# Changing a nanobody against a Micrarchaeota thioredoxin-like protein

The target is a thioredoxin-like fold domain-containing protein from Candidatus Micrarchaeota.

Target sequence: MDPIFIEVITSPNCPHSPKALKVAREIITKCKFPVILQESSIITEEGQIRAYEFNVDSTPAILINGRVAFVGVPTADELRNAVMEVKEKEEDRNTYFF

Starting nanobody, numbered sequentially along the chain: QVQLQESGGGLEQAGDSLRLSCAASGLTSSKYLMGWFRQAPGKEREFVAYINTNLDFTYYTNSVKGRFTISRDNAKNTVYLQMNSLKPEDTAVYYCARIVPRPGSTRPSLKYYWGQGTQVTVSS

A model of the two together, with the target as the first chain:
């Protein structure tokens, strides 16, 4: 089973960016499938490119499998629900539509 | 450009330990994601563990938690998988992978760069 990819776009002077990372780490341990977590800080050229690619104007932002799911800090339950929705839709779509 | 070389596989008995190494060349950043996958005969390749040193974070599939440890030596650009309390069901080809996000909304969202694999065989 392929891992779900969570990316958190952050900035170094944002007090909410660490909170978003904490929520992401928390839900990963509760998932029964592998989840890969990466931070993309706008202090780096790579992070700036990621923010541009997704039209992210405010940090933190949380992407799930390359789609913006949240801007700001979700609750753990909100993030877990969004991850589960992506997992279910991706599996069902791959099985029946392609 | 980036190349991965696994080593350390072999024949072991159940209960034994083994350490796999993955040397990466051509990497210029310590923020990359590296992981281990395995493929048993007749089965799909499955995730084992990954390490993100930027976040000081490791993750393990449930079947190896408490027995396997992933670690990284940044000076050597090498990722290790310490495999303790080996079981016959751990028998597989183990692959090191570099995991890279694809640009924009490209699907799949991740690209994997694989090593050649190293065989681990555990007899009962």
């Amino acid at each position: 089973m392929d891992p779900i990819f969570i990316e958190v776009i952050t900035s170094p002077n944002c007090p909410h960016s660490p909170k978003a990372l904490k929520v992401a780490r928390e839900i990963i341990t509760k998932c029964k499938f592998p989840v890969i977590l990466q931070e993309s800080s706008i202090i780096t050229e790579e992070g700036q490119i990621r923010a541009y690619e997704f039209n992210v104007d405010s940090t933190p932002a949380i992407l799930i499998n390359g789609r913006v799911a949240f801007v700001g800090v979700p609750t753990a339950d909100e993030l877990r629900n969004a991850v589960m929705e992506v997992k279910e839709k991706e599996e069902d779509r791959n099985t029946y539509f392609f | 450009q980036v190349q991965l070389q696994e080593s350390g596989g072999g024949l072991e008995q159940a209960g034994d330990s083994l350490r796999l190494s993955c040397a990466a060349s051509g990497l210029t950043s310590s923020k990359y994601l590296m992981g281990w996958f395995r493929q048993a005969p007749g089965k799909e390749r499955e995730f084992v563990a990954y390490i993100n040193t930027n976040l000081d974070f490791t993750y393990y599939t449930n079947s190896v938690k408490g027995r396997f440890t992933i670690s990284r030596d940044n000076a050597k650009n090498t990722v290790y998988l310490q495999m303790n309390s080996l079981k016959p069901e751990d028998t597989a080809v183990y692959y090191c992978a570099r995991i890279v996000p694809r640009p924009g909304s490209t699907r799949p969202s991740l690209k994997y760069y694989w090593g050649q694999g190293t065989q681990v065989t555990v007899s009962s």

All the structures and binding outcomes here are computed predictions, not measurements.

## Candidate 1: L55Y/R107D/S109Y

The L55Y/R107D/S109Y variant is predicted to bind less strongly than the starting nanobody, which remains the template, the design each candidate is built on. In CDR2, L55 lies against target L21, L37, Q38 and E39, and its backbone hydrogen-bonds to target R25. The bulkier tyrosine keeps no lasting contact.

In CDR3, D107 trades contact with target N65 and a like-charge approach to R67 for a salt bridge with R93, while Y109 gains hydrogen bonds to target P3 and N65. Losing the leucine's fit may outweigh these gains.

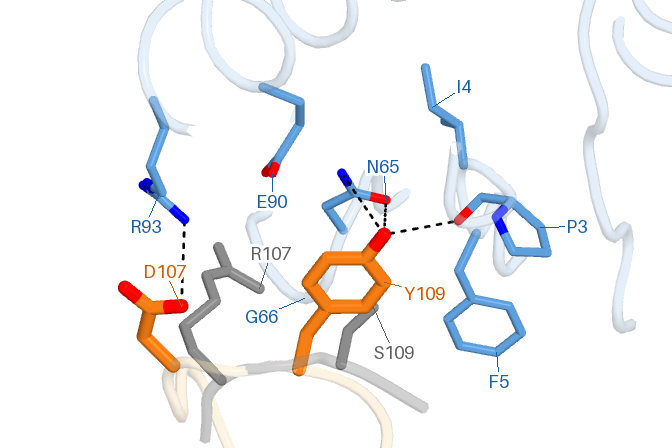
S109Y and R107D near target P3, F5, N65 and R93, with old side chains gray, new ones orange and target residues blue. Here and below, any dashes link polar atoms that lie close in one sampled model; the discussion ignores those that don't recur across predictions.

## Candidate 2: Y50H/L55K/P101I

Here is the call for Y50H/L55K/P101I: predicted binding is far down. In the template, Y50 rests on target V35 and I36 and hydrogen-bonds to the backbone of V35 and L37, while P101 meets target F5. The variant has no reliable placement, so its contacts are unknown. Histidine may be too short for those bonds, and lysine may suit the leucine's partly hydrophobic site poorly.

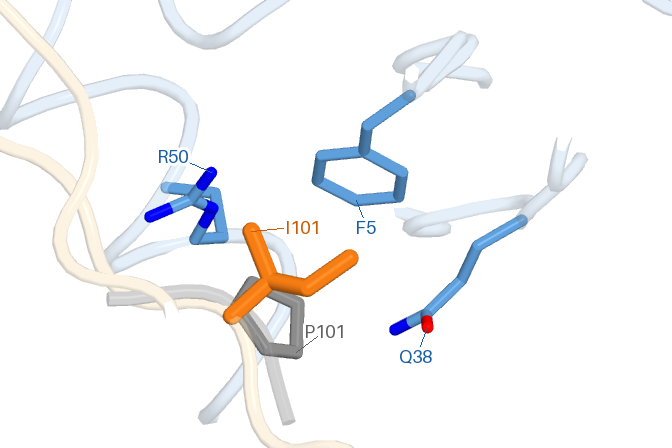
P101I near target F5, Q38 and R50, with the variant laid onto the template's pose.

## Candidate 3: Y50F/R107P

With Y50F/R107P, the binder's predicted affinity falls sharply, and no dependable complex emerges. Phenylalanine keeps the ring of Y50 but lacks the hydroxyl that can bond to the target's backbone. Proline removes the arginine that meets target N65 and also constrains CDR3, so either change could be responsible.

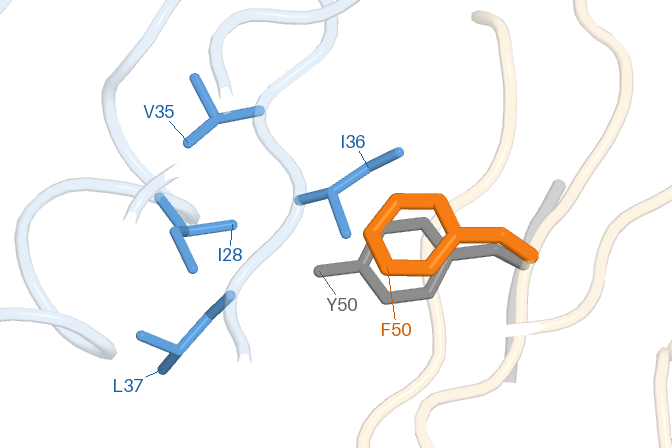
Y50F beside target V35, I36 and L37.

## Candidate 4: P101R/S105I

The P101R/S105I variant is expected to bind far less strongly than the template. Binder P101 sits against target F5, whereas S105 only grazes target F54 and G66. The new side chains cannot be placed with confidence, but a long, positive arginine may fit badly so near target R50.

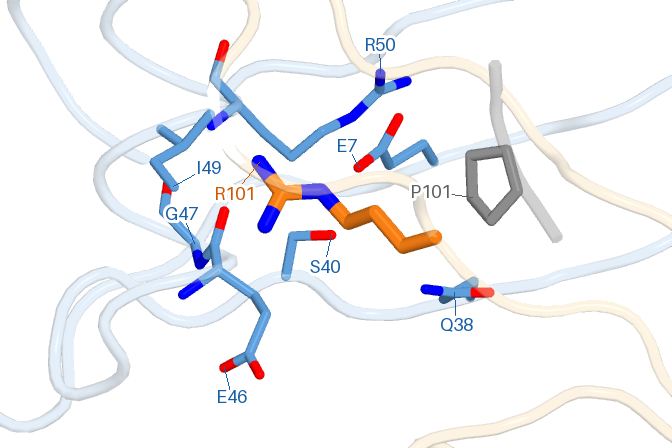
P101R overlaid on the template's pose, near target E7, Q38, E46 and R50.

## Candidate 5: Y50L/R107Q

For Y50L/R107Q, the prediction is that binding drops a long way. The bound arrangement is uncertain. Leucine is hydrophobic enough for target V35 and I36, but its side chain cannot replace the tyrosine's hydrogen bonds. Any relief from removing the positive charge of R107 near target R67 appears insufficient.

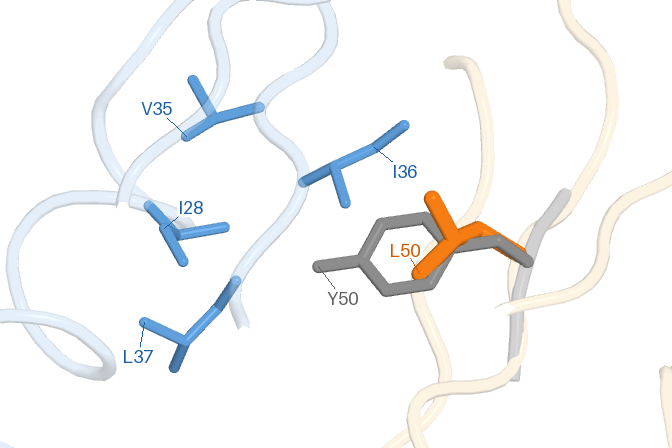
Y50L overlaid on the template's pose, beside target I28, V35, I36 and L37.

## Candidate 6: R102K/L110I

The binder is modified through R102K/L110I, and its computed affinity falls steeply. R102 uses its backbone to hydrogen-bond with target R50, which K102 hardly reaches. I110 keeps the leucine's contact with target F5, while binder R107 loses its bond to the backbone of target N65. These modest differences do not fully explain so large a drop; the two conservative changes may disturb the shape of CDR3.

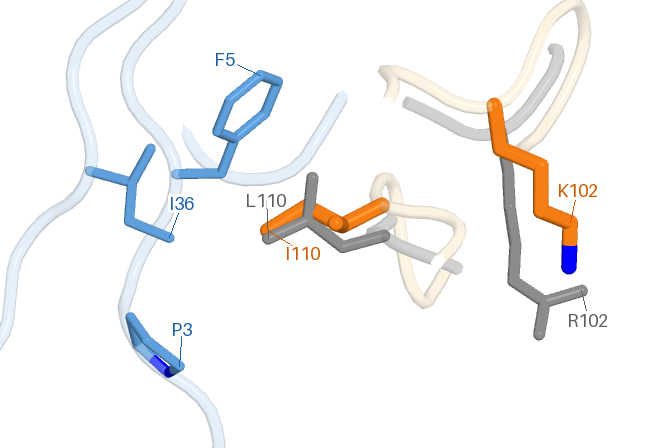
L110I and R102K, shown with target P3, F5 and I36.

## Candidate 7: L33N/F57E/Y59F

Modelled against the target, L33N/F57E/Y59F binds less strongly than the template. N33 leaves target I36 for F5 and a hydrogen bond to Q38. E57 forms a salt bridge with target R25 but gives up I28, and F59 lacks the tyrosine's bond to the backbone of target F33.

The binder also shifts, breaking the bonds from Y50 to target V35 and L37 and from L55 to target R25. The new polar contacts probably do not repay those losses.

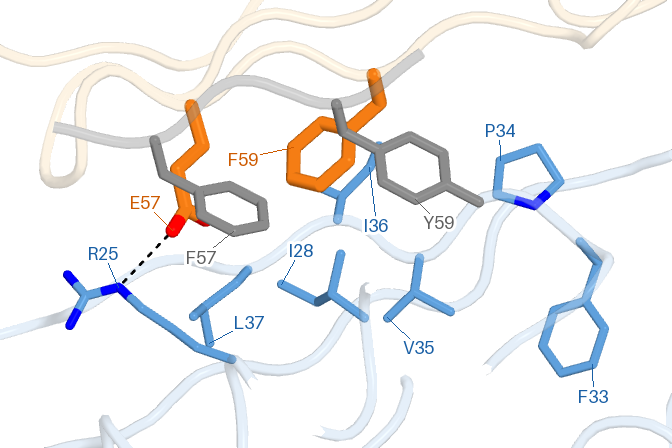
Y59F and F57E near target R25, I28, F33 and P34.

## Candidate 8: K31N/N54Q

Here is the call for K31N/N54Q: predicted binding is up, and this becomes the template. The contacts do not explain the gain. Neither lysine nor asparagine at binder position 31 holds a steady contact, and Q54, like N54, only brushes target E39.

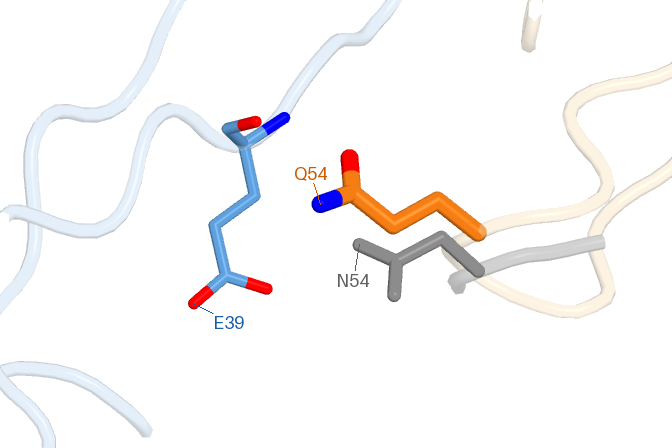
N54Q beside target E39.

## Candidate 9: S105R

With S105R, predicted affinity holds about steady, and the change is not kept. Serine skims target F54 and G66, while arginine lies more fully against F54. The added contact may be offset by the cost of ordering a long, flexible side chain.

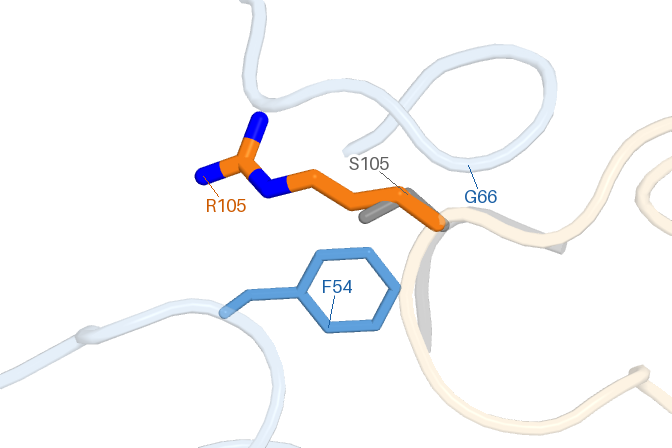
S105R near target F54 and G66.

## Candidate 10: L33T/P101E

The L33T/P101E variant is predicted to bind about as strongly as the template, which stays in place. T33 retains the leucine's contact with target I36 but not Q38. E101 keeps target F5, reaches F54, hydrogen-bonds to the backbone of N65 and G66, and engages R50 through both a salt bridge and a backbone hydrogen bond. It also comes close to the negative target E7.

The binder shifts, bringing N31 to target Q38 and E39 and I99 to target F5, while binder N52, L55 and R102 lose hydrogen bonds. Gains and losses appear to cancel.

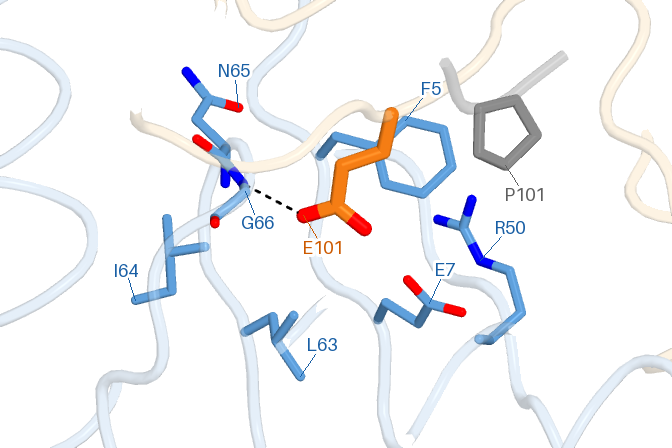
P101E among target F5, E7, R50, N65 and G66.

## Candidate 11: P101E

For P101E alone, computed binding is far down. The proline that met target F5 is gone, and no trustworthy pose is found. Candidate 10 differs only by L33T, so the threonine is what makes the glutamate tolerable there. Perhaps a smaller residue at binder position 33 permits the shift that E101 needs.

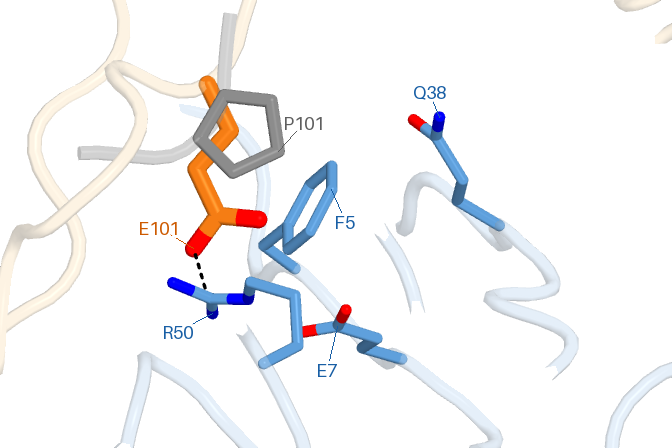
P101E with target F5, E7, Q38 and R50.

## Candidate 12: P101E/S109A

The binder is changed through P101E/S109A, and its expected affinity falls heavily. The original residues touch target F5 and N65, but their replacements cannot be located reliably. With L33 still in the binder, trimming S109 does not rescue the glutamate.

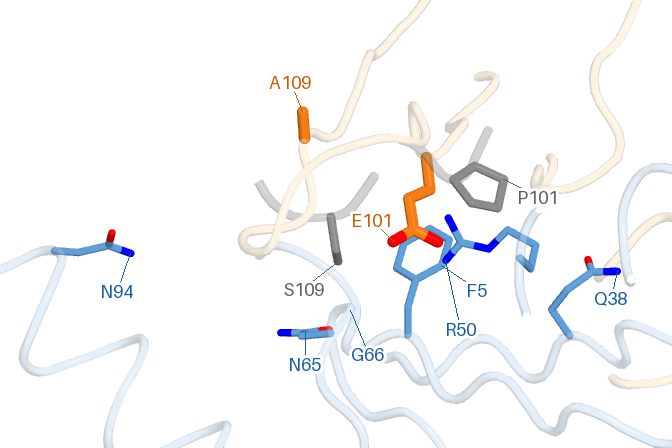
P101E and S109A near target F5, R50, N65 and G66.

## Candidate 13: Y50I/S109Y

The Y50I/S109Y variant is modelled as binding far less strongly than the template. I50 still touches target I36 but loses V35 and the hydrogen bonds to that strand. Y109 contacts target N65, as serine does. Elsewhere, binder F37 and I99 lose target P3 and I36 respectively, and binder R107 swaps one positive neighbor, target R67, for another, R93. The missing Y50 bonds are the likeliest cause, in line with the earlier replacements there.

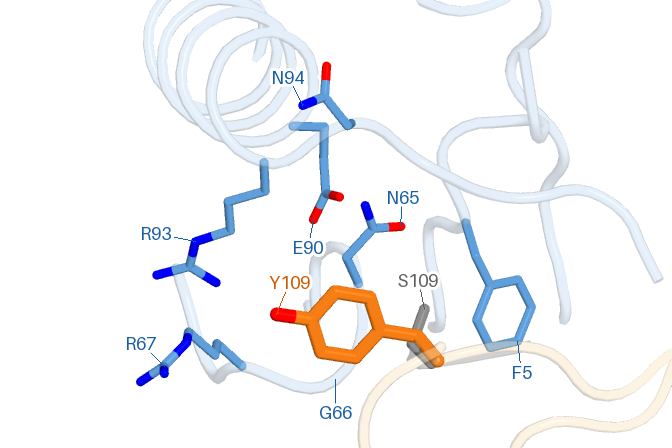
S109Y near target F5, N65, R67 and R93.

## Candidate 14: S30V/S105A/Y112F

Here is the call for S30V/S105A/Y112F: predicted binding is essentially flat, so the template stands. V30 firms up a marginal contact with target E46. F112 settles against target P3 and Y96, where tyrosine only skims P3 and I36, and A105 stays at the fringe of target F54 and G66. Extra nonpolar contact at these sites seems to add little.

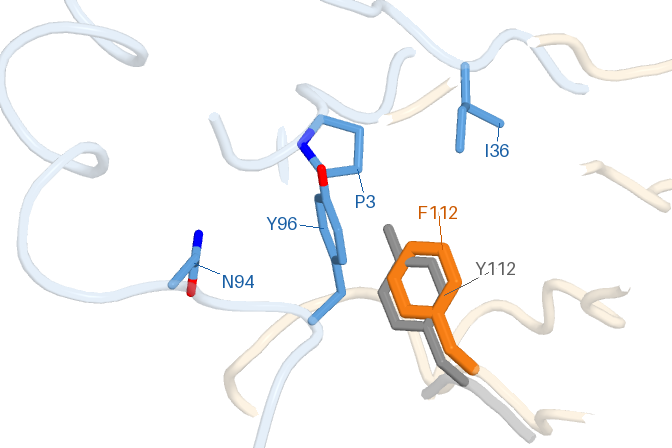
Y112F near target P3, I36 and Y96.

## Candidate 15: S109A

With S109A alone, modelled affinity holds roughly steady, and the template is unchanged. Alanine meets target N65 just as serine does, suggesting that the hydroxyl is dispensable. Binder Y59 loses its bond to the backbone of target F33 without an evident net cost.

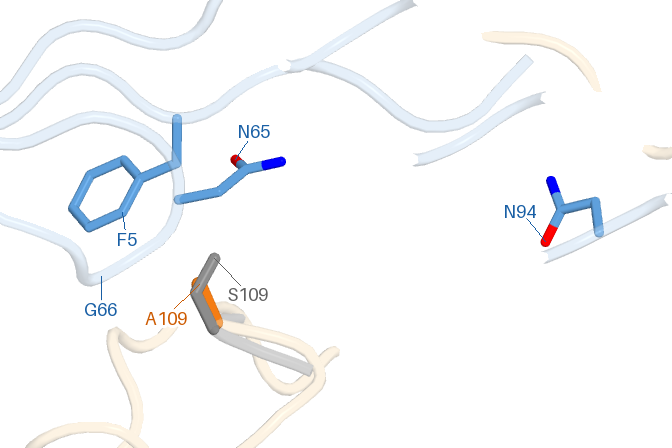
S109A beside target F5, N65 and G66.

## Candidate 16: Y50F/P101F

The Y50F/P101F variant is expected to bind much less strongly than the template, and its position on the target is unresolved. Binder position 50 again loses the hydroxyl that serves the target's V35 and L37 backbone. A large ring replacing P101 may also crowd target F5, though the two effects cannot be separated.

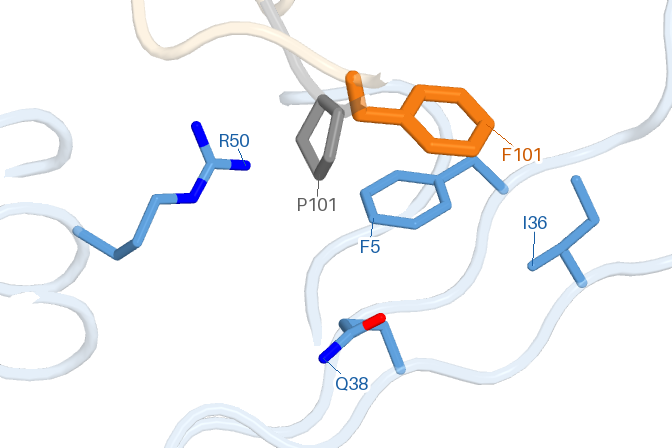
P101F near target F5, I36, Q38 and R50.

## Candidate 17: Y50Q/F57Q/S105W

For Y50Q/F57Q/S105W, predicted binding is sharply down, with no credible complex to inspect. Glutamines replace both the ring that covers target V35 and I36 and the one against R25 and I28, plausibly removing too much hydrophobic surface. What the tryptophan does near target F54 is unknown.

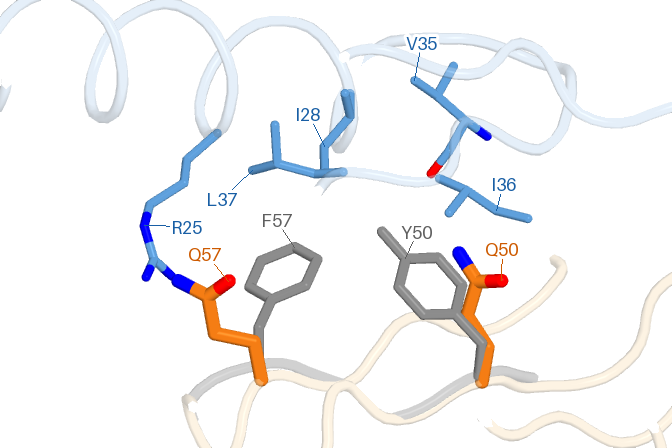
Y50Q and F57Q overlaid on the template's pose, near target R25, I28, V35 and I36.

## Candidate 18: F57L

The binder is modified through F57L alone, and its predicted affinity rises, making this the new template. Phenylalanine lies against target R25 and I28, whereas leucine keeps I28 and reaches L37. A smaller, branched side chain seems to fit this aliphatic patch better, even though binder F37 loses touch with target P3.

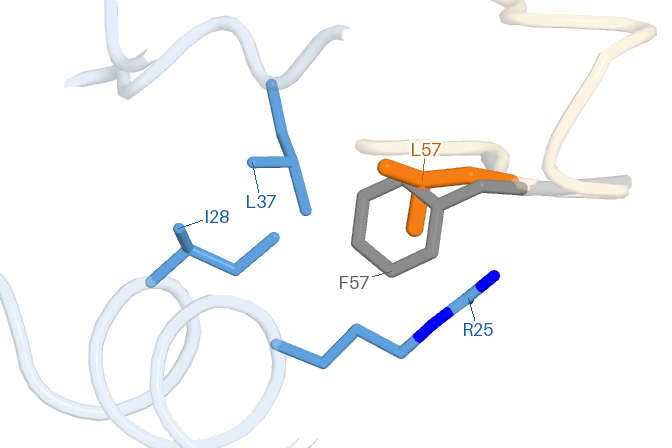
F57L among target R25, I28 and L37.

## Candidate 19: L33T/P101E/S109A

The L33T/P101E/S109A variant is predicted to bind more strongly than the template, and all three changes are kept. T33 stays on target I36 and now hydrogen-bonds to Q38. Where proline meets only target F5, E101 adds F54, the salt bridge and backbone bond with R50, and bonds to the backbone of N65 and G66, despite nearby E7. A109 remains against target N65.

As the binder shifts, S29 bonds to target E46, N31 bonds to the backbone of target E39, and I99 reaches target F5. Binder S30, N52 and Q54 give up contacts. Since L33T/P101E is neutral in candidate 10, the gain seems to depend on S109A, the inherited F57L, or both.

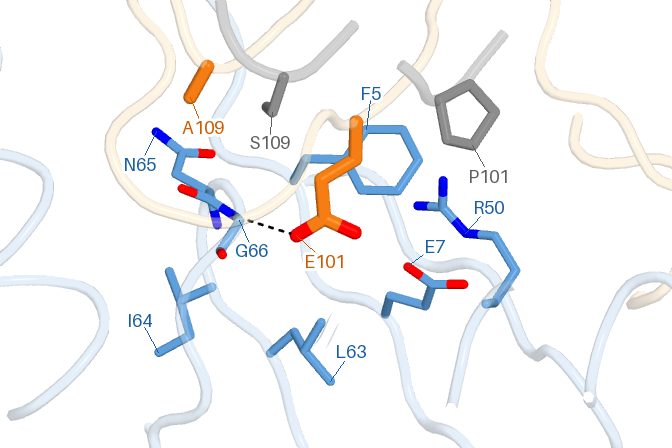
P101E and S109A among target F5, E7, R50, N65 and G66.

## What this target wants from a binder

The best design is candidate 19, which carries K31N/L33T/N54Q/F57L/P101E/S109A. Its interface is modelled with confidence, and it is predicted to bind far better than the start.

Final sequence: QVQLQESGGGLEQAGDSLRLSCAASGLTSSNYTMGWFRQAPGKEREFVAYINTQLDLTYYTNSVKGRFTISRDNAKNTVYLQMNSLKPEDTAVYYCARIVERPGSTRPALKYYWGQGTQVTVSS

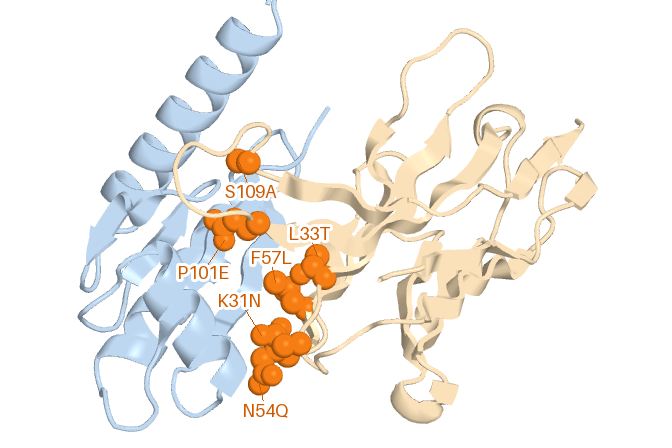
The whole final complex, with the target pale blue, the binder pale orange and side chains that differ from the start as orange spheres.

The predictions favor a binder that grips the target strand around V35 to L37. Tyrosine at binder position 50 supplies both a ring to cover it and a hydroxyl for its backbone. Every candidate replacing Y50 fares far worse, although none changes it alone. Nearby, the favored residues are leucines at binder positions 55 and 57, against target L21 and L37, and Y59 against target I28 and P34.

On the neighboring surface, binder I99 and L110 give target F5 hydrophobic partners. Glutamate at binder position 101 can link target R50 to the N65 and G66 backbone, but it is tolerated only alongside T33, and comes out ahead only with L57 and a small A109 also present.

The predictions argue against polar replacements on the hydrophobic CDR2 face, against replacing P101 while L33 remains, and against assuming that conservative CDR3 changes are harmless. Extra contact at binder positions 30, 105 and 112 brings no clear predicted benefit.